The target is a DUF4143 domain-containing protein from Hyphomicrobium, and the sequence used here may be just one domain of it.

Target sequence: MTLLMREIMVALTGKRFPLEDEKATQSAIWDVFRFQTVYGASREVRVAGGIIDFLIDDVGIEVKIKGQAASIMRQLRAYADEPAISGLILVTSKPVALGPTIGGKPVAVFDMARAWL

Starting binder, a nanobody (VHH): QVQLQESGGGLVQAGGSLRLSCAVSGITISTNAMYWYRQAPGKQRELVAIITSKGSTLYADSAKGRFTISRDNTKNTVYLQMDNLKPEDTAVYYCNASRIRSNYWGQGTQVTVSS

The two are predicted to dock like this:
């Protein structure tokens, strides 16, 4: 996990996000990125795998509340093909087991449900 | 003190080209993501192009294939080459440098494309 990925994970830690409405979740995360930590973030960025929810420098962030693990993995693999992305963070409320890399790029999972416990 | 100064805007006929420059002082562009945004009157600012700290580039759909973001690390300067310009490209263009915990903007340069 890169230093930037670690800093993003820290910025999200301890905050309660909506667990069942992806749009509400994305808006709450956007507020963290643009207001609480003053990161330069872009949202809805077209990359090789489609439109990724957030990009901070070379770290892509994708929010997934629904869908099967295989679908999520295929989408993350597609994003990993983007040369501008050097690392990926999956923000989810689901139990998802990922290896430490996808397509040779570091990946991390942020579990939103933990802040509700 | 960080300063970003855009230049190279102006009036151009449709189909023409312009090259925008963003001279940066106070930070080193080779270790930062750099951005071009634009804002037309009455519209929200929109992303045009990104060059990542590692030099990879990304473009908005409206710019892809016509605009090229690049940088010269020895001059600490970012460029936006704009080709095949259209009236819809008329806007103030802004250079942006974003870092963890900091966000710097230039004052903008006007681009006007006449039909």
């Amino acid at each position: 996990m890169t230093l930037l990925m670690r800093e993003i994970m820290v910025a999200l830690t301890g905050k309660r996000f909506p667990l069942e409405d992806e749009k509400a979740t994305q808006s709450a995360i956007w507020d963290v990125f643009r207001f609480q930590t003053v990161y330069g973030a872009s949202r809805e960025v077209r990359v090789a795998g489609g439109i990724i929810d957030f990009l901070i420098d070379d770290v892509g962030i994708e929010v997934k509340i629904k869908g099967q693990a295989a679908s999520i993995m295929r989408q993350l693999r597609a994003y990993a093909d983007e040369p501008a992305i050097s690392g990926l963070i999956l923000v989810t409320s689901k139990p998802v087991a990922l290896g430490p890399t996808i397509g040779g790029k570091p990946v991390a999972v942020f579990d939103m449900a933990r802040a509700w416990l | 003190q960080v300063q970003l100064q855009e230049s190279g805007g102006g009036l151009v006929q449709a189909g023409g080209s312009l090259r925008l420059s963003c001279a940066v002082s106070g930070i080193t562009i080779s270790t930062n993501a750099m951005y071009w945004y634009r804002q037309a009157p009455g519209k929200q600012r929109e992303l045009v192009a990104i060059i990542t700290s590692k030099g990879s580039t990304l473009y908005a759909d409206s710019a892809k294939g016509r605009f090229t973001i690049s940088r010269d690390n020895t001059k600490n300067t970012v460029y936006l080459q704009m080709d095949n310009l259209k009236p819809e490209d008329t806007a103030v263009y802004y250079c942006n440098a974003s870092r963890i915990r900091s966000n710097y903007w230039g004052q903008g340069t006007q681009v006007t494309v006449s039909s």

Residues are numbered sequentially along each chain, not by an antibody scheme. The site on the target is mostly loops: T37 to S42, the acidic pair D57 and D58, and E82 to S86. Strands contribute V45, R46, V47 and L55, and a helix contributes L4, E7 and I8. Every structure and binding outcome here is a computational estimate, and none has been measured.

Each design mutates the reference, meaning the best binder so far, and its mutations are dropped unless it becomes the new reference. All mutations are in the binder.

Carrying S56→P in CDR2, the binder is predicted to interact more strongly with the target than the starting design does. The serine hydrogen-bonds to the backbone of target P83 and rests against A84. Proline gives up that bond but lies against both residues. Its nonpolar ring probably suits this small hydrophobic patch, and it may also stiffen the loop. This becomes the reference.

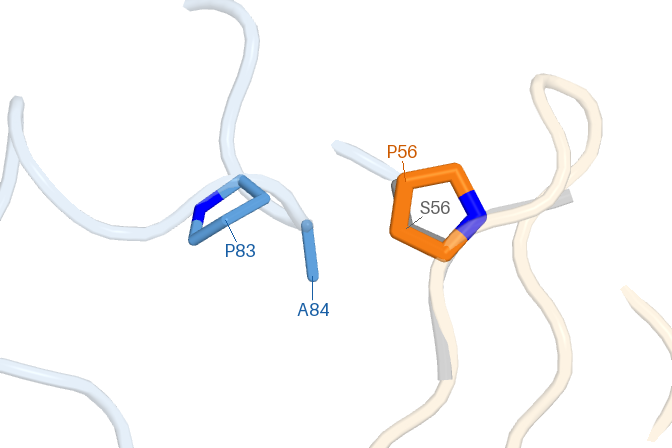
S56→P beside target P83 and A84, with the old side chain in gray, the new one in orange and target residues in blue. The close-ups each come from a single predicted structure, whose polar contacts are dashed; the discussion ignores those that don't recur across predictions.

Predicted affinity following I50→K/L58→G/S98→T falls far below that of the reference, and the binder has no reliable placement. In the reference, I50 grazes target S42 and L55, L58 covers V47 and A84, and S98 sits against G40. Stripping away the leucine and putting a charge near L55 could both hurt, but the three effects cannot be separated.

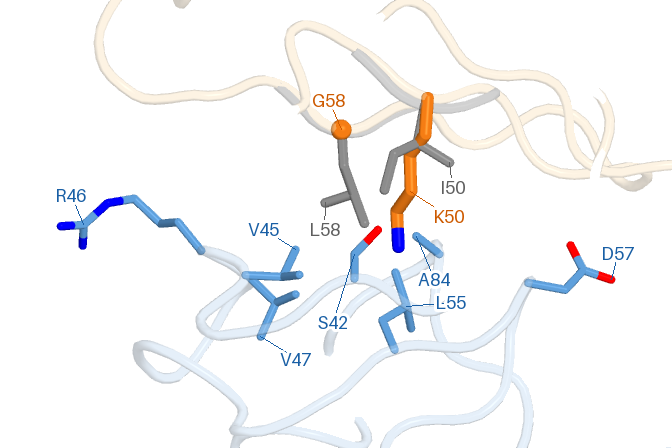
L58→G and I50→K laid onto the earlier pose, near target S42, V47, L55 and A84.

Engineered into the reference, Y35→T/S53→D/S98→K greatly loosens predicted binding, leaving no dependable pose. Binder Y35, in CDR1, hydrogen-bonds to the backbone of target G40, which threonine is probably too short to reach. Aspartate would set a negative charge against target D57, the hydrogen-bond partner of S53, and lysine adds bulk beside G40. Any of these could contribute.

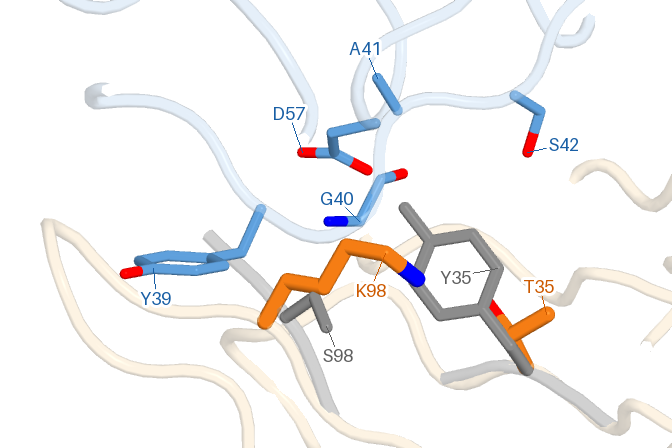
S98→K and Y35→T laid onto the earlier pose, near target Y39, G40 and D57.

The R101→I variant has much lower predicted affinity than the reference. This CDR3 arginine only brushes target T37, V38 and Y39, yet with isoleucine the model finds no convincing complex. Such faint contacts do not explain the loss; perhaps the branched side chain alters the loop's shape.

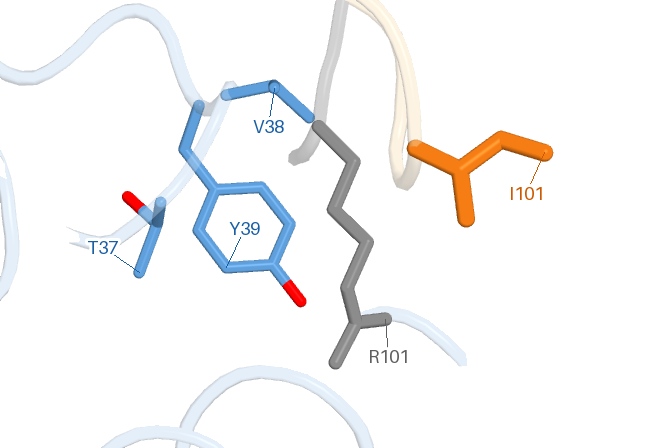
R101→I near target T37, V38 and Y39.

With A33→Y in CDR1, the binder is expected to hold the target far more loosely. Alanine sits against target D57. Tyrosine keeps that contact and reaches L4 and I56, while binder T52 also comes to touch D57. More contact need not mean a better fit: the ring may crowd a spot suited to a methyl group.

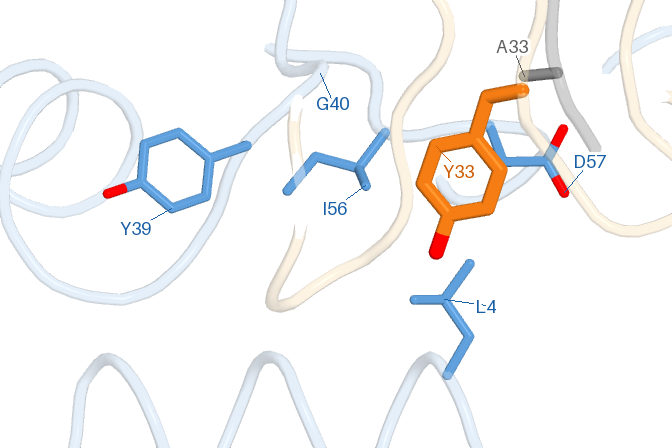
A33→Y among target L4, I56 and D57.

Carrying L58→S/R101→T/S102→N, the binder forms a much weaker predicted interaction than the reference, with no trustworthy pose. Serine removes most of the nonpolar surface that L58 offers target V47 and A84. The two CDR3 residues make only glancing contacts around target Y39, but R101 has already proved sensitive, so position 58 cannot take all the blame.

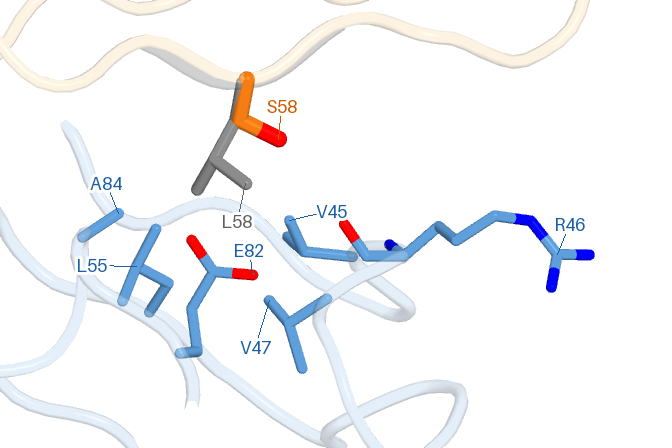
L58→S laid onto the earlier pose, near target V47 and A84.

Computed affinity following S53→R drops sharply. The CDR2 serine hydrogen-bonds to target D57 through both backbone and side chain. Arginine keeps the backbone bond and forms salt bridges with D57 and D58, which looks attractive. However, binder K64 now lies near target R46, pairing like charges. That repulsion, or the cost of accommodating a long side chain, may outweigh the salt bridges.

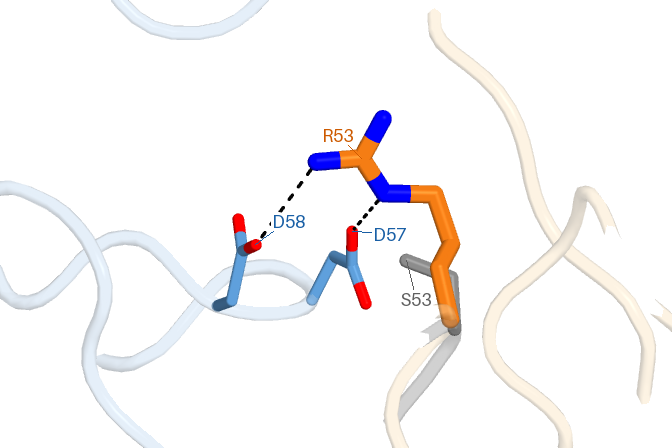
S53→R beside target D57 and D58.

Introduced into the reference, S53→I greatly weakens predicted binding, and no clear pose remains. Isoleucine has no hydroxyl to offer target D57 and would place nonpolar bulk against a charged group. Together with the arginine result, this suggests that the position favors a small hydrogen-bond donor.

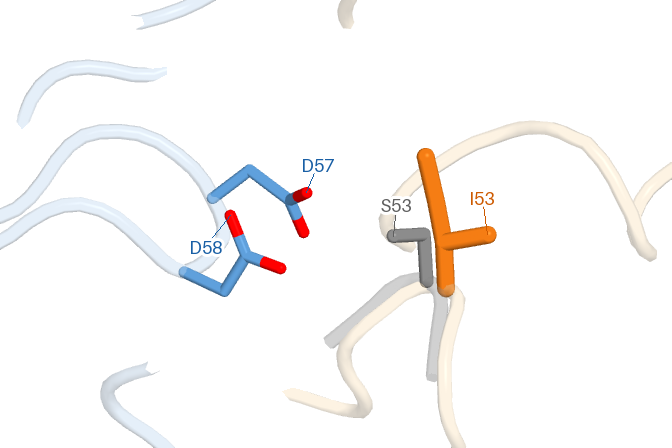
S53→I beside target D57 and D58.

The L58→I variant has higher predicted affinity than the reference. Leucine contacts target V47 and A84, whereas isoleucine contacts E82 and A84, and binder T52 now settles against D57. Size and hydrophobicity are essentially unchanged, so the earlier branch point probably seats CDR2 better. This becomes the reference, with P56 retained.

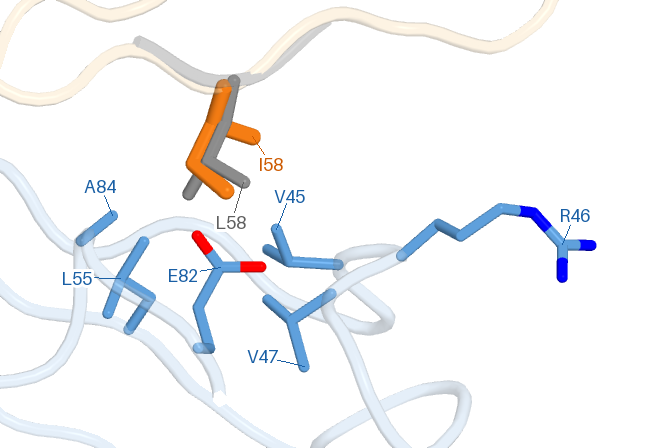
L58→I among target V47, E82 and A84.

Once P56→H/S98→N/I100→R is introduced, the binder is modelled to bind far more loosely. Histidine keeps proline's contacts and adds a hydrogen bond to the target P83 backbone, while position 98 shifts from target Y39 to G40. Binder I100 nestles against target L4, E7 and V38 and pairs backbones with Y39; arginine retains only a backbone bond, now to V38. Binder I58 trades target E82 for V45, and binder T52 and N103 lose touch with D57 and Y39 respectively. The lost packing at position 100 is a plausible cause, though it is not tested alone.

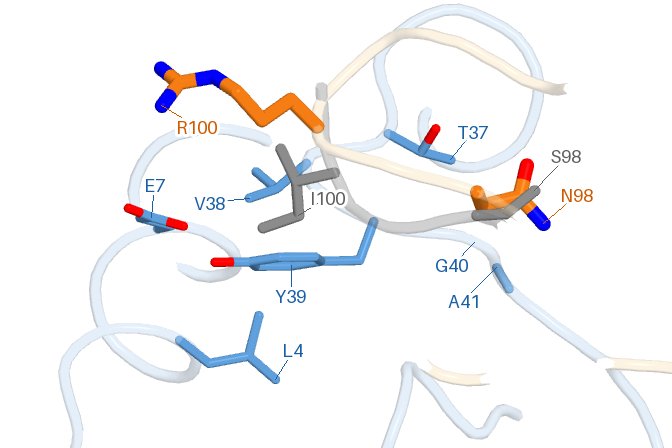
I100→R and S98→N near target L4, E7, V38, Y39 and G40.

Carrying Y35→H/S98→H/S102→N, the binder has a far weaker predicted interaction and cannot be placed with confidence. Binder Y35 both touches and hydrogen-bonds to target G40, and the shorter histidine may not reach as well. A second histidine adds bulk where S98 meets target Y39, a residue that S102 only skims. Which mutation matters most is unresolved.

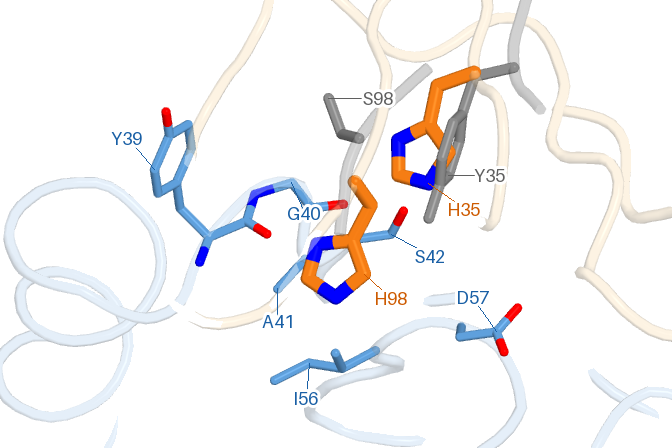
S98→H and Y35→H near target Y39 and G40.

Predicted affinity following S53→T decreases relative to the reference. Threonine makes the same backbone and side-chain hydrogen bonds to target D57 as serine, so the contacts do not account for the decline. Its extra methyl may be an imperfect fit, though the retained hydroxyl could explain why it fares better than isoleucine or arginine did.

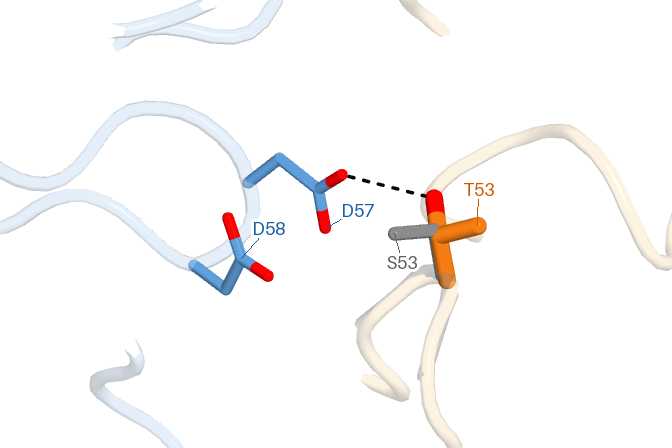
S53→T beside target D57 and D58.

Built into the reference, S53→A/P56→G/S98→D greatly loosens predicted binding, and the pose becomes uncertain. Alanine removes the hydroxyl that bonds to target D57, glycine removes the ring lying on P83 and A84, and aspartate puts a charge beside Y39. Each is a reasonable suspect.

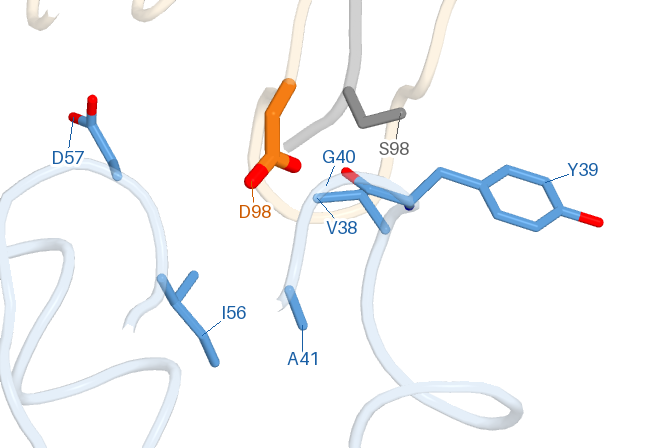
S98→D near target V38, Y39 and G40.

The S102→L variant has about the same predicted affinity as the reference. Serine and leucine alike make only marginal contact with target Y39, so the extra hydrophobic surface apparently finds little to cover. The reference keeps its serine.

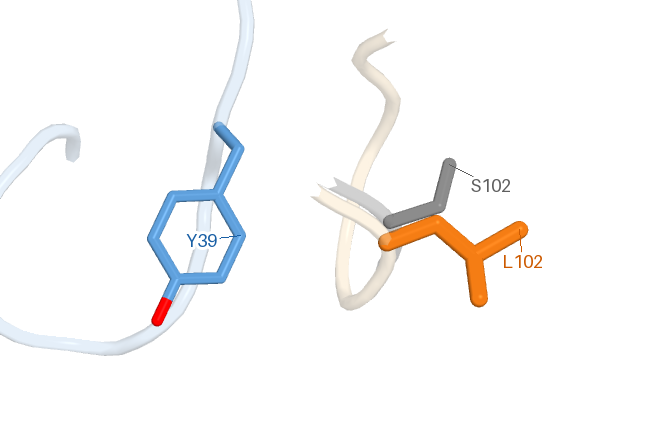
S102→L beside target Y39.

With N32→F/S53→T/S98→A in place, the binder is predicted to bind more tightly. Position 32, in CDR1, has no stable target contact before or after. T53 preserves the hydrogen bonds to target D57, and A98 rests on Y39 as serine did. CDR3 adjusts: binder I100 loses its backbone bond to target Y39, while R101 gains one to T37. Since S53→T alone was unfavorable, the gain presumably depends on one or both of its companions, perhaps through loop shape. All three mutations enter the new reference.

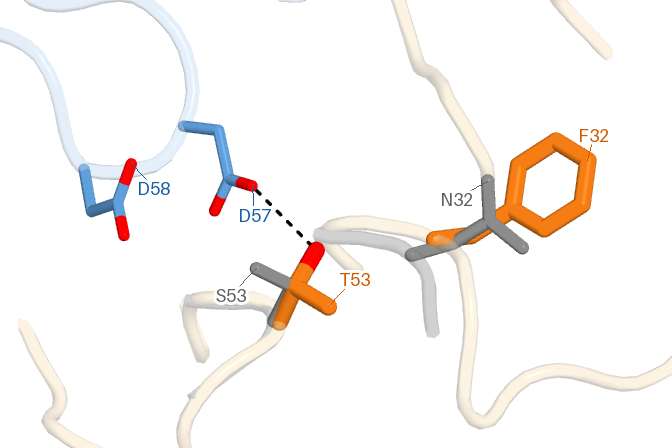
S53→T and N32→F, shown with target D57 and D58.

Carrying A33→F, the binder forms a much weaker predicted interaction than this reference, with no well-defined pose. Alanine's contact with target D57 would have to accommodate an aromatic ring. Tyrosine fared badly here too, which points to bulk as the shared problem.

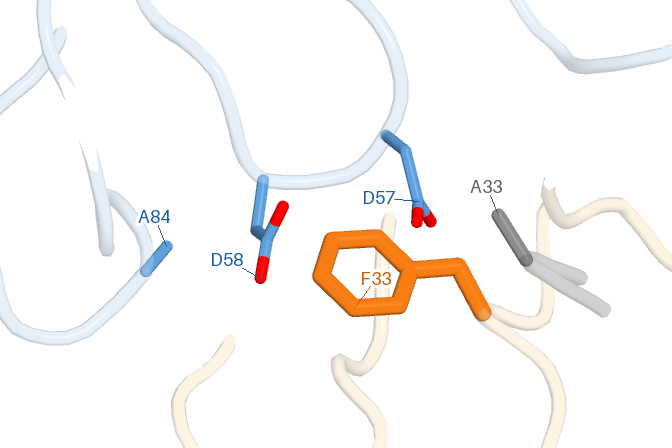
A33→F near target D57, D58 and A84.

Expected affinity following T52→K/I58→N/N103→V falls steeply, and no credible pose emerges. In the reference, T52 touches target D57, I58 touches E82 and A84, and N103 touches Y39. Lysine may be too long despite its complementary charge, asparagine makes a hydrophobic contact polar, and valine changes the shape presented to Y39. Their separate effects are unknown.

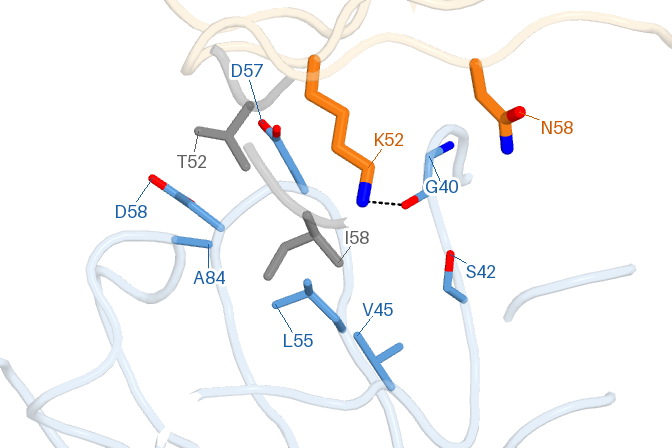
T52→K and I58→N near target D57, D58 and A84.

Engineered into the reference, A33→L/I50→S/R101→L greatly loosens predicted binding, without a settled pose. The mutations enlarge the residue against target D57, shrink the one grazing S42 and L55, and replace the arginine whose backbone bonds to T37. The result echoes earlier losses at positions 33 and 101 but isolates neither.

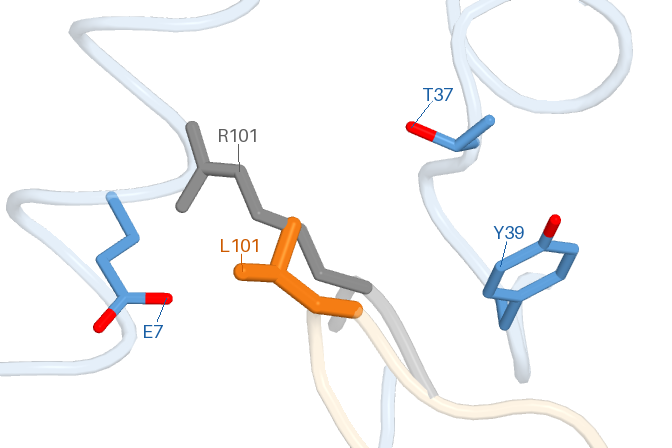
R101→L laid onto the earlier pose, near target E7, T37 and Y39.

The best design overall carries N32→F/S53→T/S56→P/L58→I/S98→A. It is predicted to bind far better than the starting nanobody, and its interface is modelled with confidence.

Final sequence: QVQLQESGGGLVQAGGSLRLSCAVSGITISTFAMYWYRQAPGKQRELVAIITTKGPTIYADSAKGRFTISRDNTKNTVYLQMDNLKPEDTAVYYCNAARIRSNYWGQGTQVTVSS

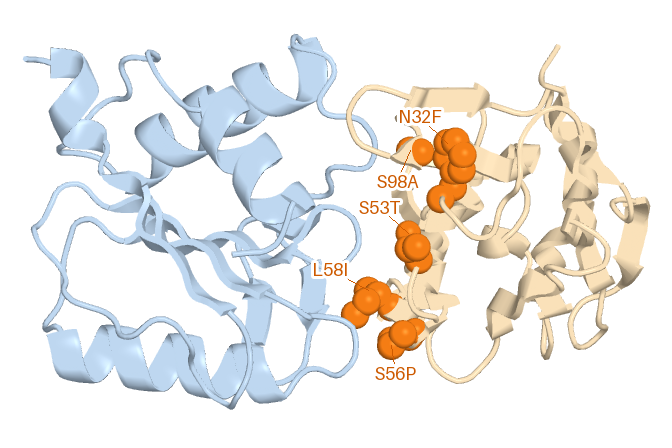
The final complex, with the target in pale blue, the binder in pale orange and side chains that differ from the start as orange spheres.

The predictions favor compact binder residues around target D57: alanine at 33, threonine at 52 and a small hydroxyl side chain at 53. Against target E82 to A84, they favor nonpolar shapes, with proline at 56 and isoleucine at 58. Binder K54 and D61 form salt bridges with target D58 and R46 respectively, though neither was varied.

Along the target's T37 to G40 loop, the preferred binder keeps Y35 bonded to G40, a small residue at 98 and N103 against Y39, and hydrophobic I100 against V38, L4 and E7. Evidence for those choices comes only from combined mutations. Arginine at 101 appears worth keeping, while 102 tolerates leucine without gain. The predictions argue against bulky side chains at 33 or 53, even those that add contacts or salt bridges, and, less directly, against glycine or polar residues at 58.